# Editing a nanobody against a Bacillus DUF3168 protein

The target is a DUF3168 domain-containing protein from Bacillus.

Target sequence: MKKLIQGVHEMLIDCVGTPLNIDVFYREADEENIKLPYLVYNSQSDSSLYKYKEDFTFTVELWGIDEHYGLLDEATDRIKKCINDNILHDCCSPLLVSSRFVSRMDVPVEDQRLRSKEVRFRVSYYE

Starting nanobody, numbered sequentially along the chain: QVQLQESGGGLVQAGGSLRLSCAASGNISSFLAVGWYRQAPGKEREFVAAIYNTGMTDYADSVKGRFTISRDNAKNTVYLQMNSLKPEDTAVYYCASGGTRYWGQGTQVTVSS

Structure prediction before any mutation:
Amino acid sequence: MKKLIQGVHEMLIDCVGTPLNIDVFYREADEENIKLPYLVYNSQSDSSLYKYKEDFTFTVELWGIDEHYGLLDEATDRIKKCINDNILHDCCSPLLVSSRFVSRMDVPVEDQRLRSKEVRFRVSYYE
Amino acid sequence: QVQLQESGGGLVQAGGSLRLSCAASGNISSFLAVGWYRQAPGKEREFVAAIYNTGMTDYADSVKGRFTISRDNAKNTVYLQMNSLKPEDTAVYYCASGGTRYWGQGTQVTVSS
Repeated sequence: MKKLIQGVHEMLIDCVGTPLNIDVFYREADEENIKLPYLVYNSQSDSSLYKYKEDFTFTVELWGIDEHYGLLDEATDRIKKCINDNILHDCCSPLLVSSRFVSRMDVPVEDQRLRSKEVRFRVSYYE
Repeated sequence: QVQLQESGGGLVQAGGSLRLSCAASGNISSFLAVGWYRQAPGKEREFVAAIYNTGMTDYADSVKGRFTISRDNAKNTVYLQMNSLKPEDTAVYYCASGGTRYWGQGTQVTVSS
């Protein structure tokens, strides 16, 4: 579990954080000094049909303002590319990891000046 | 735990070429990506290029078409071939891995007009 979270964190930094200059947070952002745009993500363990297989859904929230709209779309495209290129495959050696992109959506926000996008992807490995 | 060492920097005339090397003490293929970054005096460190464990590459717009990142797993080394150098490429160049957890010491590149 710790290896998987570290691997996902490194992927999000490499694919999105440094190329696009977007801060990456696990679970919660620092609300007092948060700068837009930013990325926050969480994981959820899911049931599996196989005893030795474990599935995780990762939910990524991208936050910005109206001028960041194109940048947030690019961040989503980058996440999809990195997931589909399977760069996480060896992150938890000797366990093999597979990943797939699940969904992307614009998230309605009450403050009309904010923009939010949600990305989901799934990661599976056998214990 | 992992040590990265840059080399190959120096003084070069505009239009010239340099090849930077990033040697790792650990298995470089175990990282998701290895990247090059640069910092000019008085400016923030910026992304230059990355190579992923799958062979996928990524470049900053300012260097695209002029710089090429590559990896030699047998030598445990990542290279940055820098062609058509401009004075604005003058900076300290760093390699990094592990989601920028590990950094090298930097190598100076100076491009004279």

All structures and binding effects here come from computation, and none has been measured.

## The binder's CDR1 and CDR3 loops

Q: The binder's Leu32, in CDR1, packs against the target's Gly7, Glu10 and Met11. Would the p.Leu32His variant be predicted to bind less well than the starting design?

A: Yes, far less well, and no reliable pose emerges. A polar ring is probably a poor substitute for a greasy side chain beside the target's Met11.

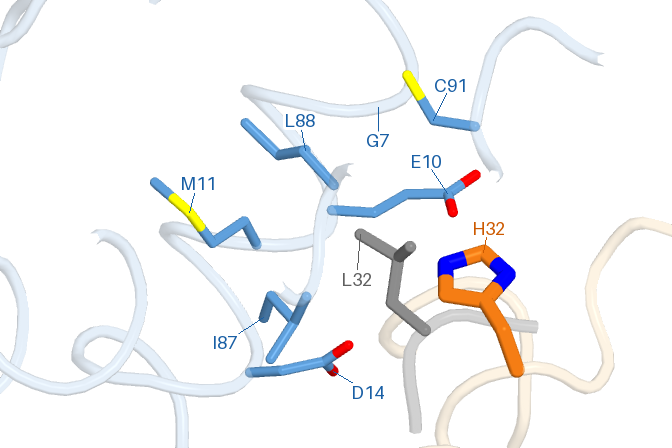
The edit p.Leu32His overlaid on the earlier pose near target Gly7, Glu10 and Met11, with the old side chain gray, the new one orange and target residues blue. In every panel, a dashed line is a polar contact in that particular model; only those that persist from model to model count as bonds in the text.

Q: The binder's Gly99, in CDR3, only grazes target Glu10, Ile13 and Asp14. Does p.Gly99Trp strengthen predicted binding?

A: No, predicted binding gets much weaker, with no dependable placement on the target. The loop may lie too close to this helix to accommodate an indole ring.

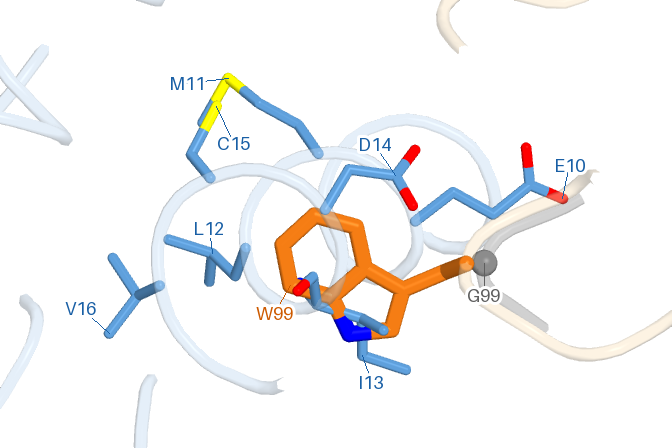
The edit p.Gly99Trp overlaid on the earlier pose near target Glu10, Ile13 and Asp14.

Q: The binder's Thr100 brushes target Ile13 and Thr18. Does p.Thr100Asn raise, lower or preserve predicted binding?

A: It raises it, and the edit is carried forward. Asn100 packs on target Ile13. Elsewhere, binder Thr54 gains a hydrogen bond and packing with target Asp85, and binder Tyr37 reaches target Pro19. Binder Leu32 loses target Gly7, while binder Tyr37 and Tyr52 lose their hydrogen bonds to target Thr18 and the Asp14 backbone, respectively. The benefit may come from this wider resettling.

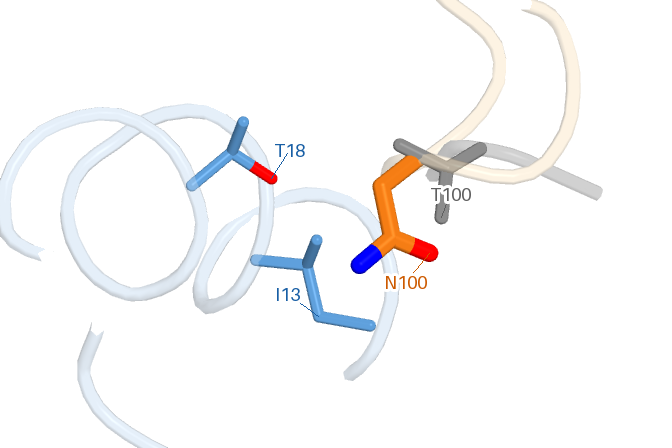
The edit p.Thr100Asn beside target Ile13 and Thr18.

## CDR2 and CDR3

Q: The binder's Tyr52, in CDR2, packs on target Cys15, Cys82 and Ile87, and the backbone of binder Gly99 now hydrogen-bonds to target Asp14. Does p.Tyr52Phe + p.Gly99His weaken predicted binding?

A: Yes, greatly, and the complex cannot be modelled with confidence. Either the missing hydroxyl or the added bulk at 99 could be responsible.

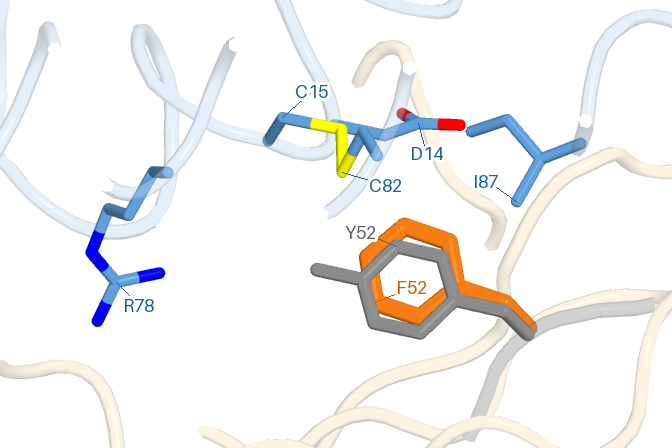
The edit p.Tyr52Phe near target Cys15, Cys82 and Ile87.

Q: Near binder Tyr52 and its contacts with target Cys15, Cys82 and Ile87, binder Thr54 hydrogen-bonds to target Asp85 and packs on it and Ile87. Would p.Tyr52Arg + p.Thr54Leu be expected to bind less well than the best design so far?

A: Yes, much less well, with no trustworthy pose. Arginine brings a charge to a largely nonpolar patch and leucine has no hydroxyl to offer, so both edits are plausible causes.

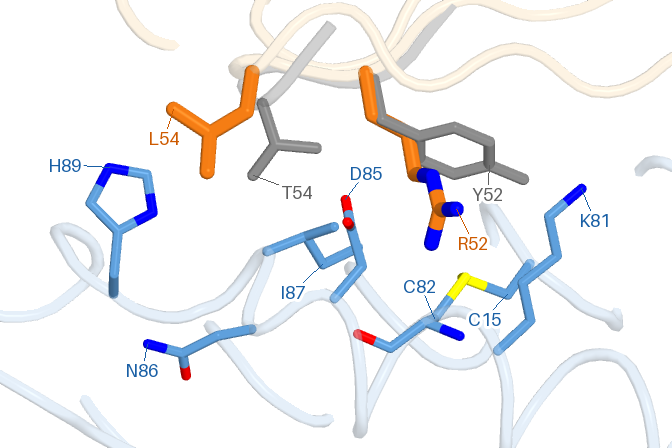
The edits p.Tyr52Arg + p.Thr54Leu overlaid on the earlier pose near target Cys15, Cys82, Asp85 and Ile87.

Q: The binder's Asn53 packs on target Ile87 and hydrogen-bonds to its backbone, while binder Asn100 rests on target Ile13. Does p.Asn53Met + p.Asn100Gly strengthen predicted binding?

A: No, the prediction is far weaker. Met53 merely skims target Ile87 and Asp90, and Gly100 hardly meets target Ile13, Asp14 and Thr18. Both positions give up firm contacts, which may together account for the drop.

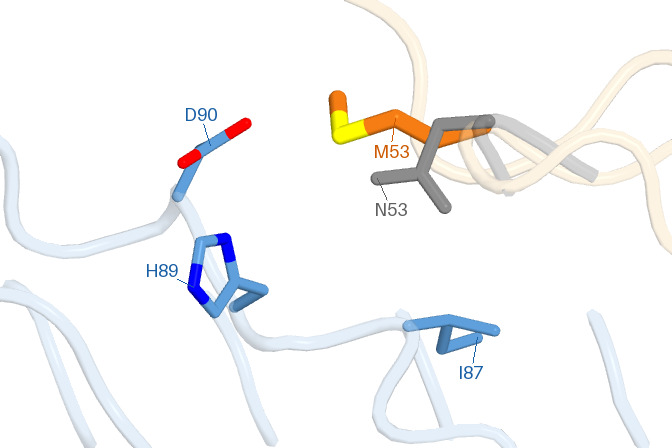
The edit p.Asn53Met near target Ile87, His89 and Asp90.

Q: The binder's Tyr52 still covers target Cys15, Cys82 and Ile87, and its Asn100 touches target Ile13. Does p.Tyr52Glu + p.Asn100Val raise, lower or preserve predicted binding?

A: It lowers it sharply, leaving no convincing pose. Burying a carboxylate against cysteines and an isoleucine is likely to be costly, though the valine's share is unknown.

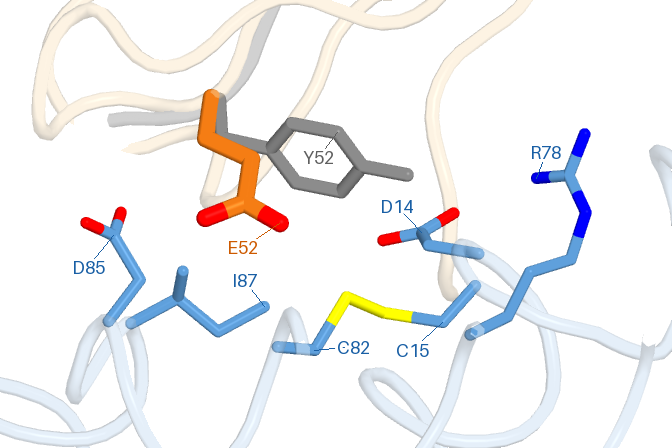
The edit p.Tyr52Glu overlaid on the earlier pose near target Cys15, Cys82 and Ile87.

## The target surface from Glu10 to Cys15

Q: The binder's Leu32 now packs on target Glu10, Met11 and Ile87, and its Ala33 sits against target Asp14. Does p.Leu32Met + p.Ala33Ser weaken predicted binding?

A: No, it strengthens it, and both edits join the best design so far. Met32 keeps leucine's contacts and also reaches target Gly7. Ser33 packs on target Asp14 and adds a hydrogen bond to it. A flexible nonpolar chain and a small hydroxyl both seem suited to this helix face, but the trial cannot divide the credit.

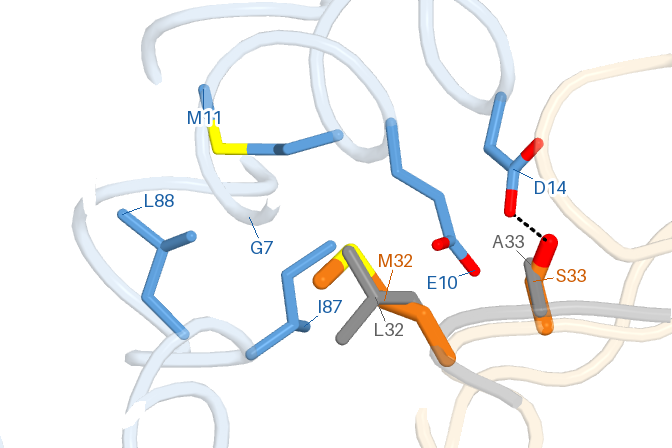
The edits p.Leu32Met + p.Ala33Ser with target Gly7, Glu10, Met11, Asp14 and Ile87.

Q: The binder's Gly99 hydrogen-bonds through its backbone to target Asp14. Would p.Gly99His on its own be predicted to bind less well than the best design so far?

A: Yes, less well. His99 makes only glancing contact with target Glu10 and Asp14, and the backbone bond is gone. Glycine probably allows a close approach or a loop shape that a side chain disrupts.

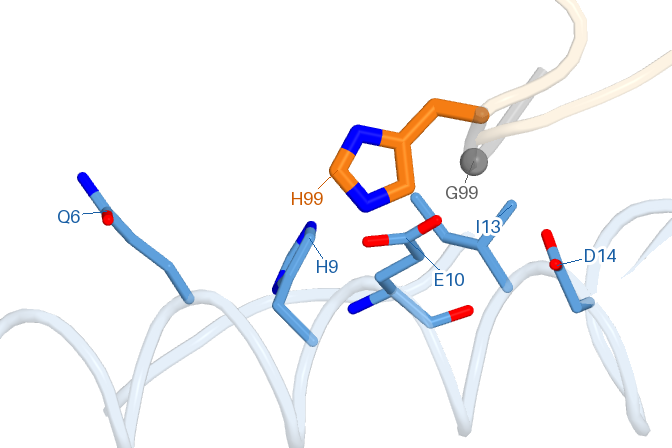
The edit p.Gly99His near target Glu10, Ile13 and Asp14.

Q: The binder's Met32 touches target Gly7, Glu10, Met11 and Ile87, and its Tyr52 lies on target Cys15, Cys82 and Ile87. Does p.Met32Leu + p.Tyr52Phe strengthen predicted binding?

A: No, modelled binding is far weaker. Leu32 misses target Gly7, and binder Tyr37 loses target Pro19. Phe52 keeps tyrosine's packing and adds target Asp14, so the contacts do little to explain so large a fall.

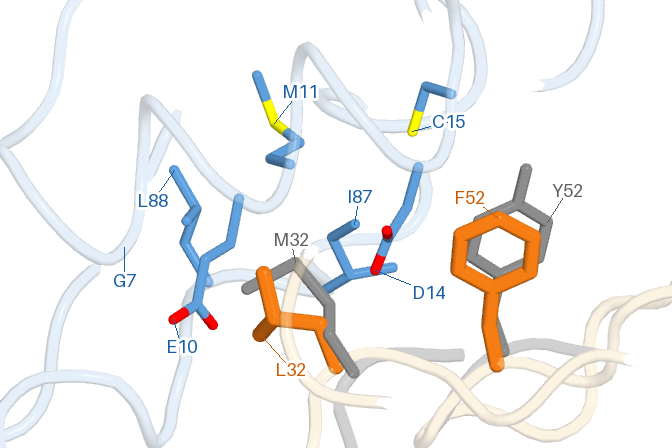
The edits p.Met32Leu + p.Tyr52Phe with target Gly7, Met11, Cys15 and Ile87.

Q: The binder's Tyr52 packs on target Cys15, Cys82 and Ile87. Does p.Tyr52Phe alone raise, lower or preserve predicted binding?

A: It lowers it greatly, and no pose is credible. Removing the hydroxyl is therefore enough for a large predicted loss. That group makes no hydrogen bond to the target in the best design so far, so the contacts leave the reason open.

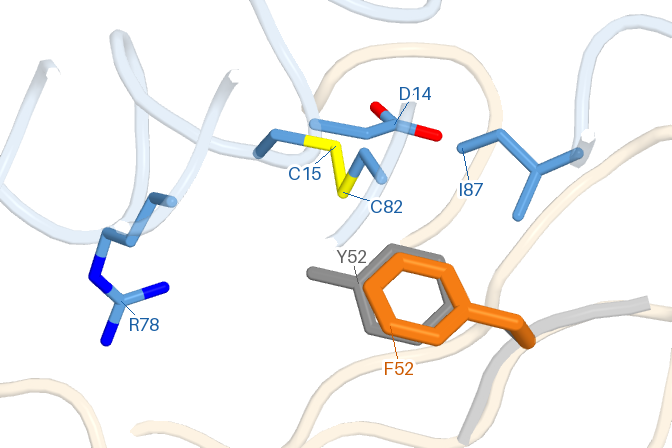
The edit p.Tyr52Phe overlaid on the earlier pose near target Asp14, Cys15, Cys82 and Ile87.

Q: The binder's Gly98, in CDR3, lightly touches target Glu10. Does p.Gly98Arg weaken predicted binding?

A: Yes, by a wide margin, and the binder's position becomes uncertain. A nearby glutamate might seem to invite arginine, but the loop may lack the room or may depend on glycine's flexibility.

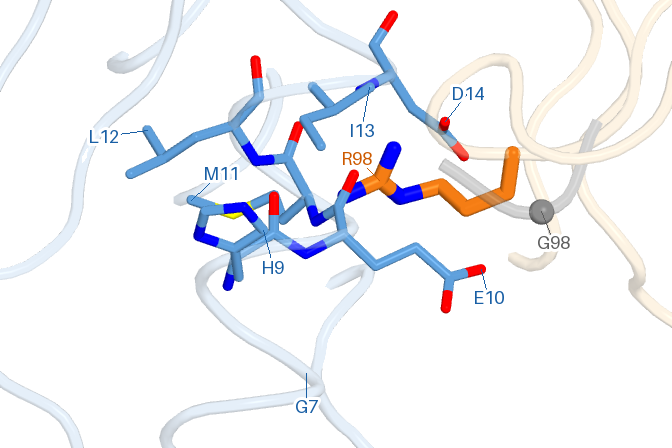
The edit p.Gly98Arg overlaid on the earlier pose near target Glu10, Met11 and Asp14.

Q: The binder's Met32 spans target Gly7, Glu10, Met11 and Ile87, and its Gly99 backbone bonds to target Asp14. Would p.Met32Leu + p.Gly99His be expected to bind less well than the best design so far?

A: Yes, far less well. Leu32 again loses target Gly7, and His99 packs on target Glu10 without the backbone bond. A new hydrogen bond from binder Arg101 to target Thr18 does not compensate. The drop exceeds that of p.Gly99His alone, which suggests that methionine at 32 contributes in its own right.

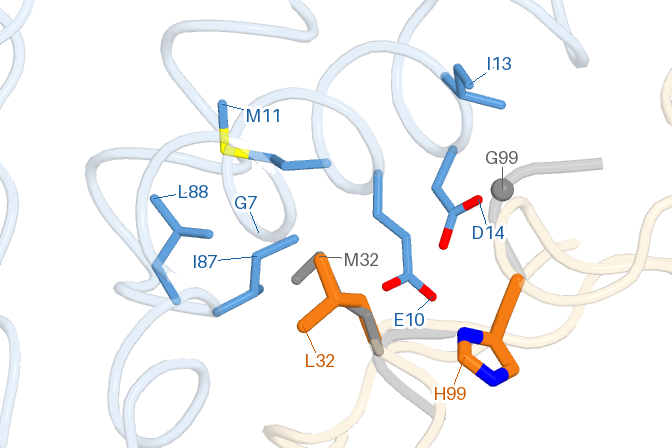
The edits p.Met32Leu + p.Gly99His with target Gly7, Glu10, Met11 and Asp14.

Q: The binder's Tyr52 rests on target Cys15, Cys82 and Ile87, and its Gly99 holds the backbone bond to target Asp14. Does p.Tyr52Phe + p.Gly99Ala strengthen predicted binding?

A: No, it is predicted to be much weaker, without a well-defined pose. Since p.Tyr52Phe does this alone, the trial says little about whether a methyl group fits at 99.

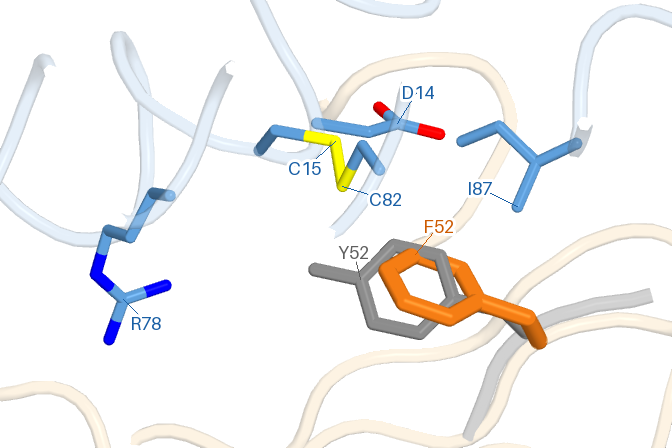
The edit p.Tyr52Phe overlaid on the earlier pose near target Cys15, Arg78, Cys82 and Ile87.

## Around the target's Asp85 and Thr18

Q: The binder's Thr54 hydrogen-bonds to target Asp85 and packs on it and Ile87, while binder Met56 lies across target Lys81, Cys82 and Asp85. Does p.Thr54Tyr + p.Met56Ile raise, lower or preserve predicted binding?

A: It lowers it steeply, and no reliable complex emerges. Tyrosine may be too long to preserve threonine's bond, and branched isoleucine may fit the helix less well than methionine. Neither edit is tested alone.

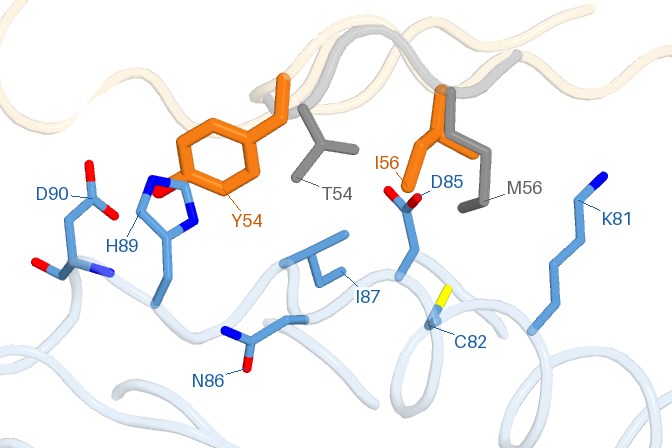
The edits p.Thr54Tyr + p.Met56Ile overlaid on the earlier pose near target Lys81, Cys82, Asp85 and Ile87.

Q: The binder's Asn100 now packs on target Ile13 and Thr18. Does p.Asn100Ser weaken predicted binding?

A: No, it strengthens it, and the edit is kept. Ser100 gives up packing on target Ile13 but stays against Thr18 and forms a hydrogen bond to it. The original threonine also has a hydroxyl yet only brushes Thr18, so serine's smaller, unbranched shape may be what permits the bond here.

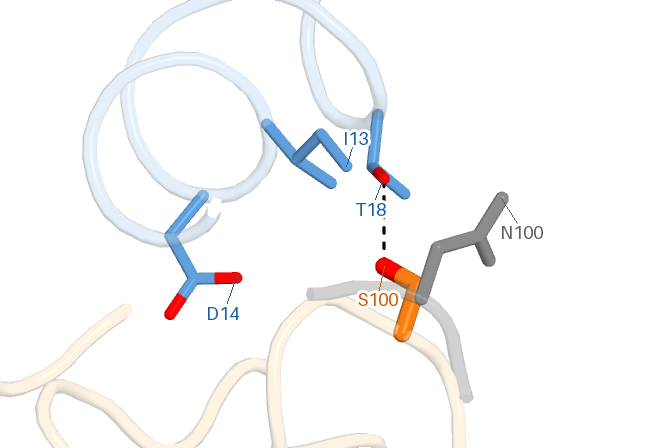
The edit p.Asn100Ser with target Ile13, Asp14 and Thr18.

Q: The binder's Thr54 bonds to target Asp85 and packs on it and Ile87, and the binder's Gly99 backbone bonds to target Asp14. Would p.Thr54Ser + p.Gly99Met be predicted to bind less well than the best design so far?

A: Yes, much less well. Ser54 keeps the hydrogen bond but loses the packing, and Met99 trades its backbone bond for packing on target Glu10 and Ile13. The backbones of binder Ser33 and Gly98 gain bonds to target Asp14, and binder Phe47 meets target Arg78. However, binder Met32 loses target Gly7, binder Asn53 stops packing on target Ile87, and binder Ser100 loses its bond to target Thr18. The interface seems to shift, and either edit could be the cause.

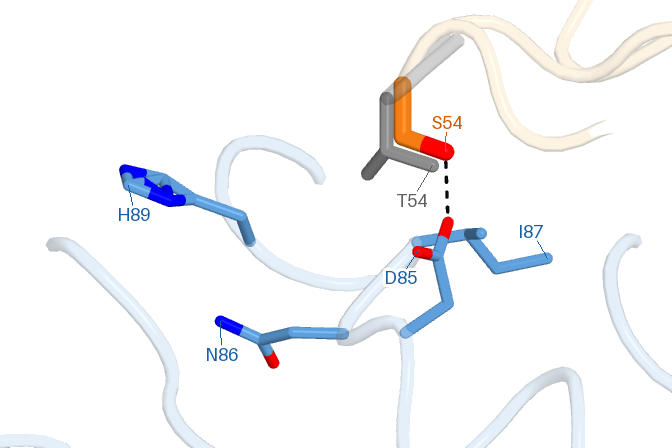
The edit p.Thr54Ser near target Asp85 and Ile87.

Q: The binder's Thr57, in CDR2, hydrogen-bonds through its backbone to target Lys81, and binder Ser100 packs on and bonds to target Thr18. Does p.Thr57Arg + p.Ser100Glu strengthen predicted binding?

A: No, predicted binding gets weaker. Glu100 keeps both contacts with target Thr18 and adds packing on Ile13, whereas Arg57 has no consistent contact with the target. The lost bond at 57 is one possible cause, and placing a negative charge near target Asp14 is another.

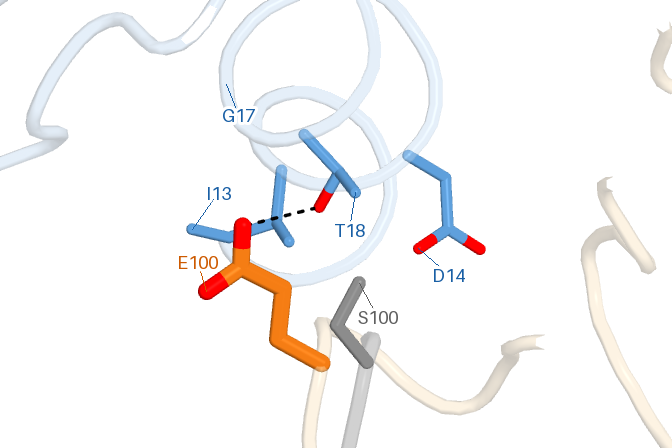
The edit p.Ser100Glu near target Ile13, Asp14 and Thr18.

## The whole interface

The best design overall carries p.Leu32Met + p.Ala33Ser + p.Thr100Ser, with position 100 reaching serine by way of asparagine. It is predicted to bind far better than the starting design, and its interface is modelled with confidence.

Final sequence: QVQLQESGGGLVQAGGSLRLSCAASGNISSFMSVGWYRQAPGKEREFVAAIYNTGMTDYADSVKGRFTISRDNAKNTVYLQMNSLKPEDTAVYYCASGGSRYWGQGTQVTVSS

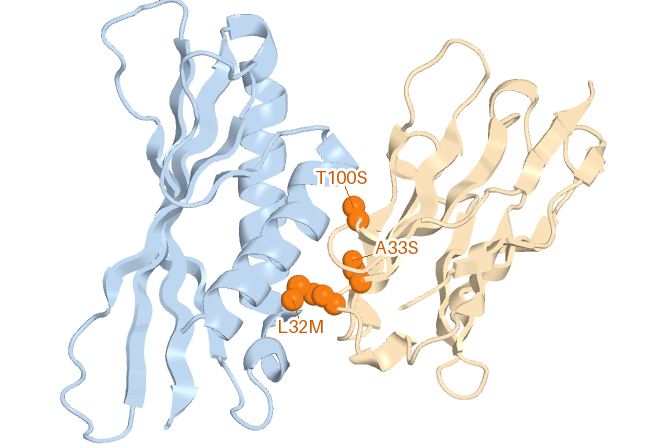
The final complex, with the target pale blue, the binder pale orange and the side chains that differ from the start as orange spheres.

Along the target's helical stretch from Gly7 to Asp14, the predictions favor flexible nonpolar methionine at binder position 32, paired with serine at 33 to bond to target Asp14. In CDR3 they favor glycine at 98 and 99, with the backbone of 99 also bonding to Asp14, and small polar serine at 100 facing target Thr18.

In CDR2, they favor tyrosine at 52 over target Cys15, Cys82 and Ile87, where even phenylalanine fares badly. They also support keeping binder Asn53 for the target's Ile87 backbone, Thr54 for its Asp85, and Met56 and Thr57 for its Lys81, although these positions are only ever edited alongside others.

Several contacts in the final model go untested. Binder Asp58 forms salt bridges with target Arg78 and Lys81, and binder Arg101 forms one with target Glu10. From the binder's framework, Tyr37 and Trp103 pack on target Thr18, and Phe47 on target Pro19.

The predictions argue against histidine at 32, bulky side chains at 98 or 99, and replacing Tyr52. On this target they favor modest edits that add a hydrogen bond or extend packing while leaving the CDR3 backbone close to the helix.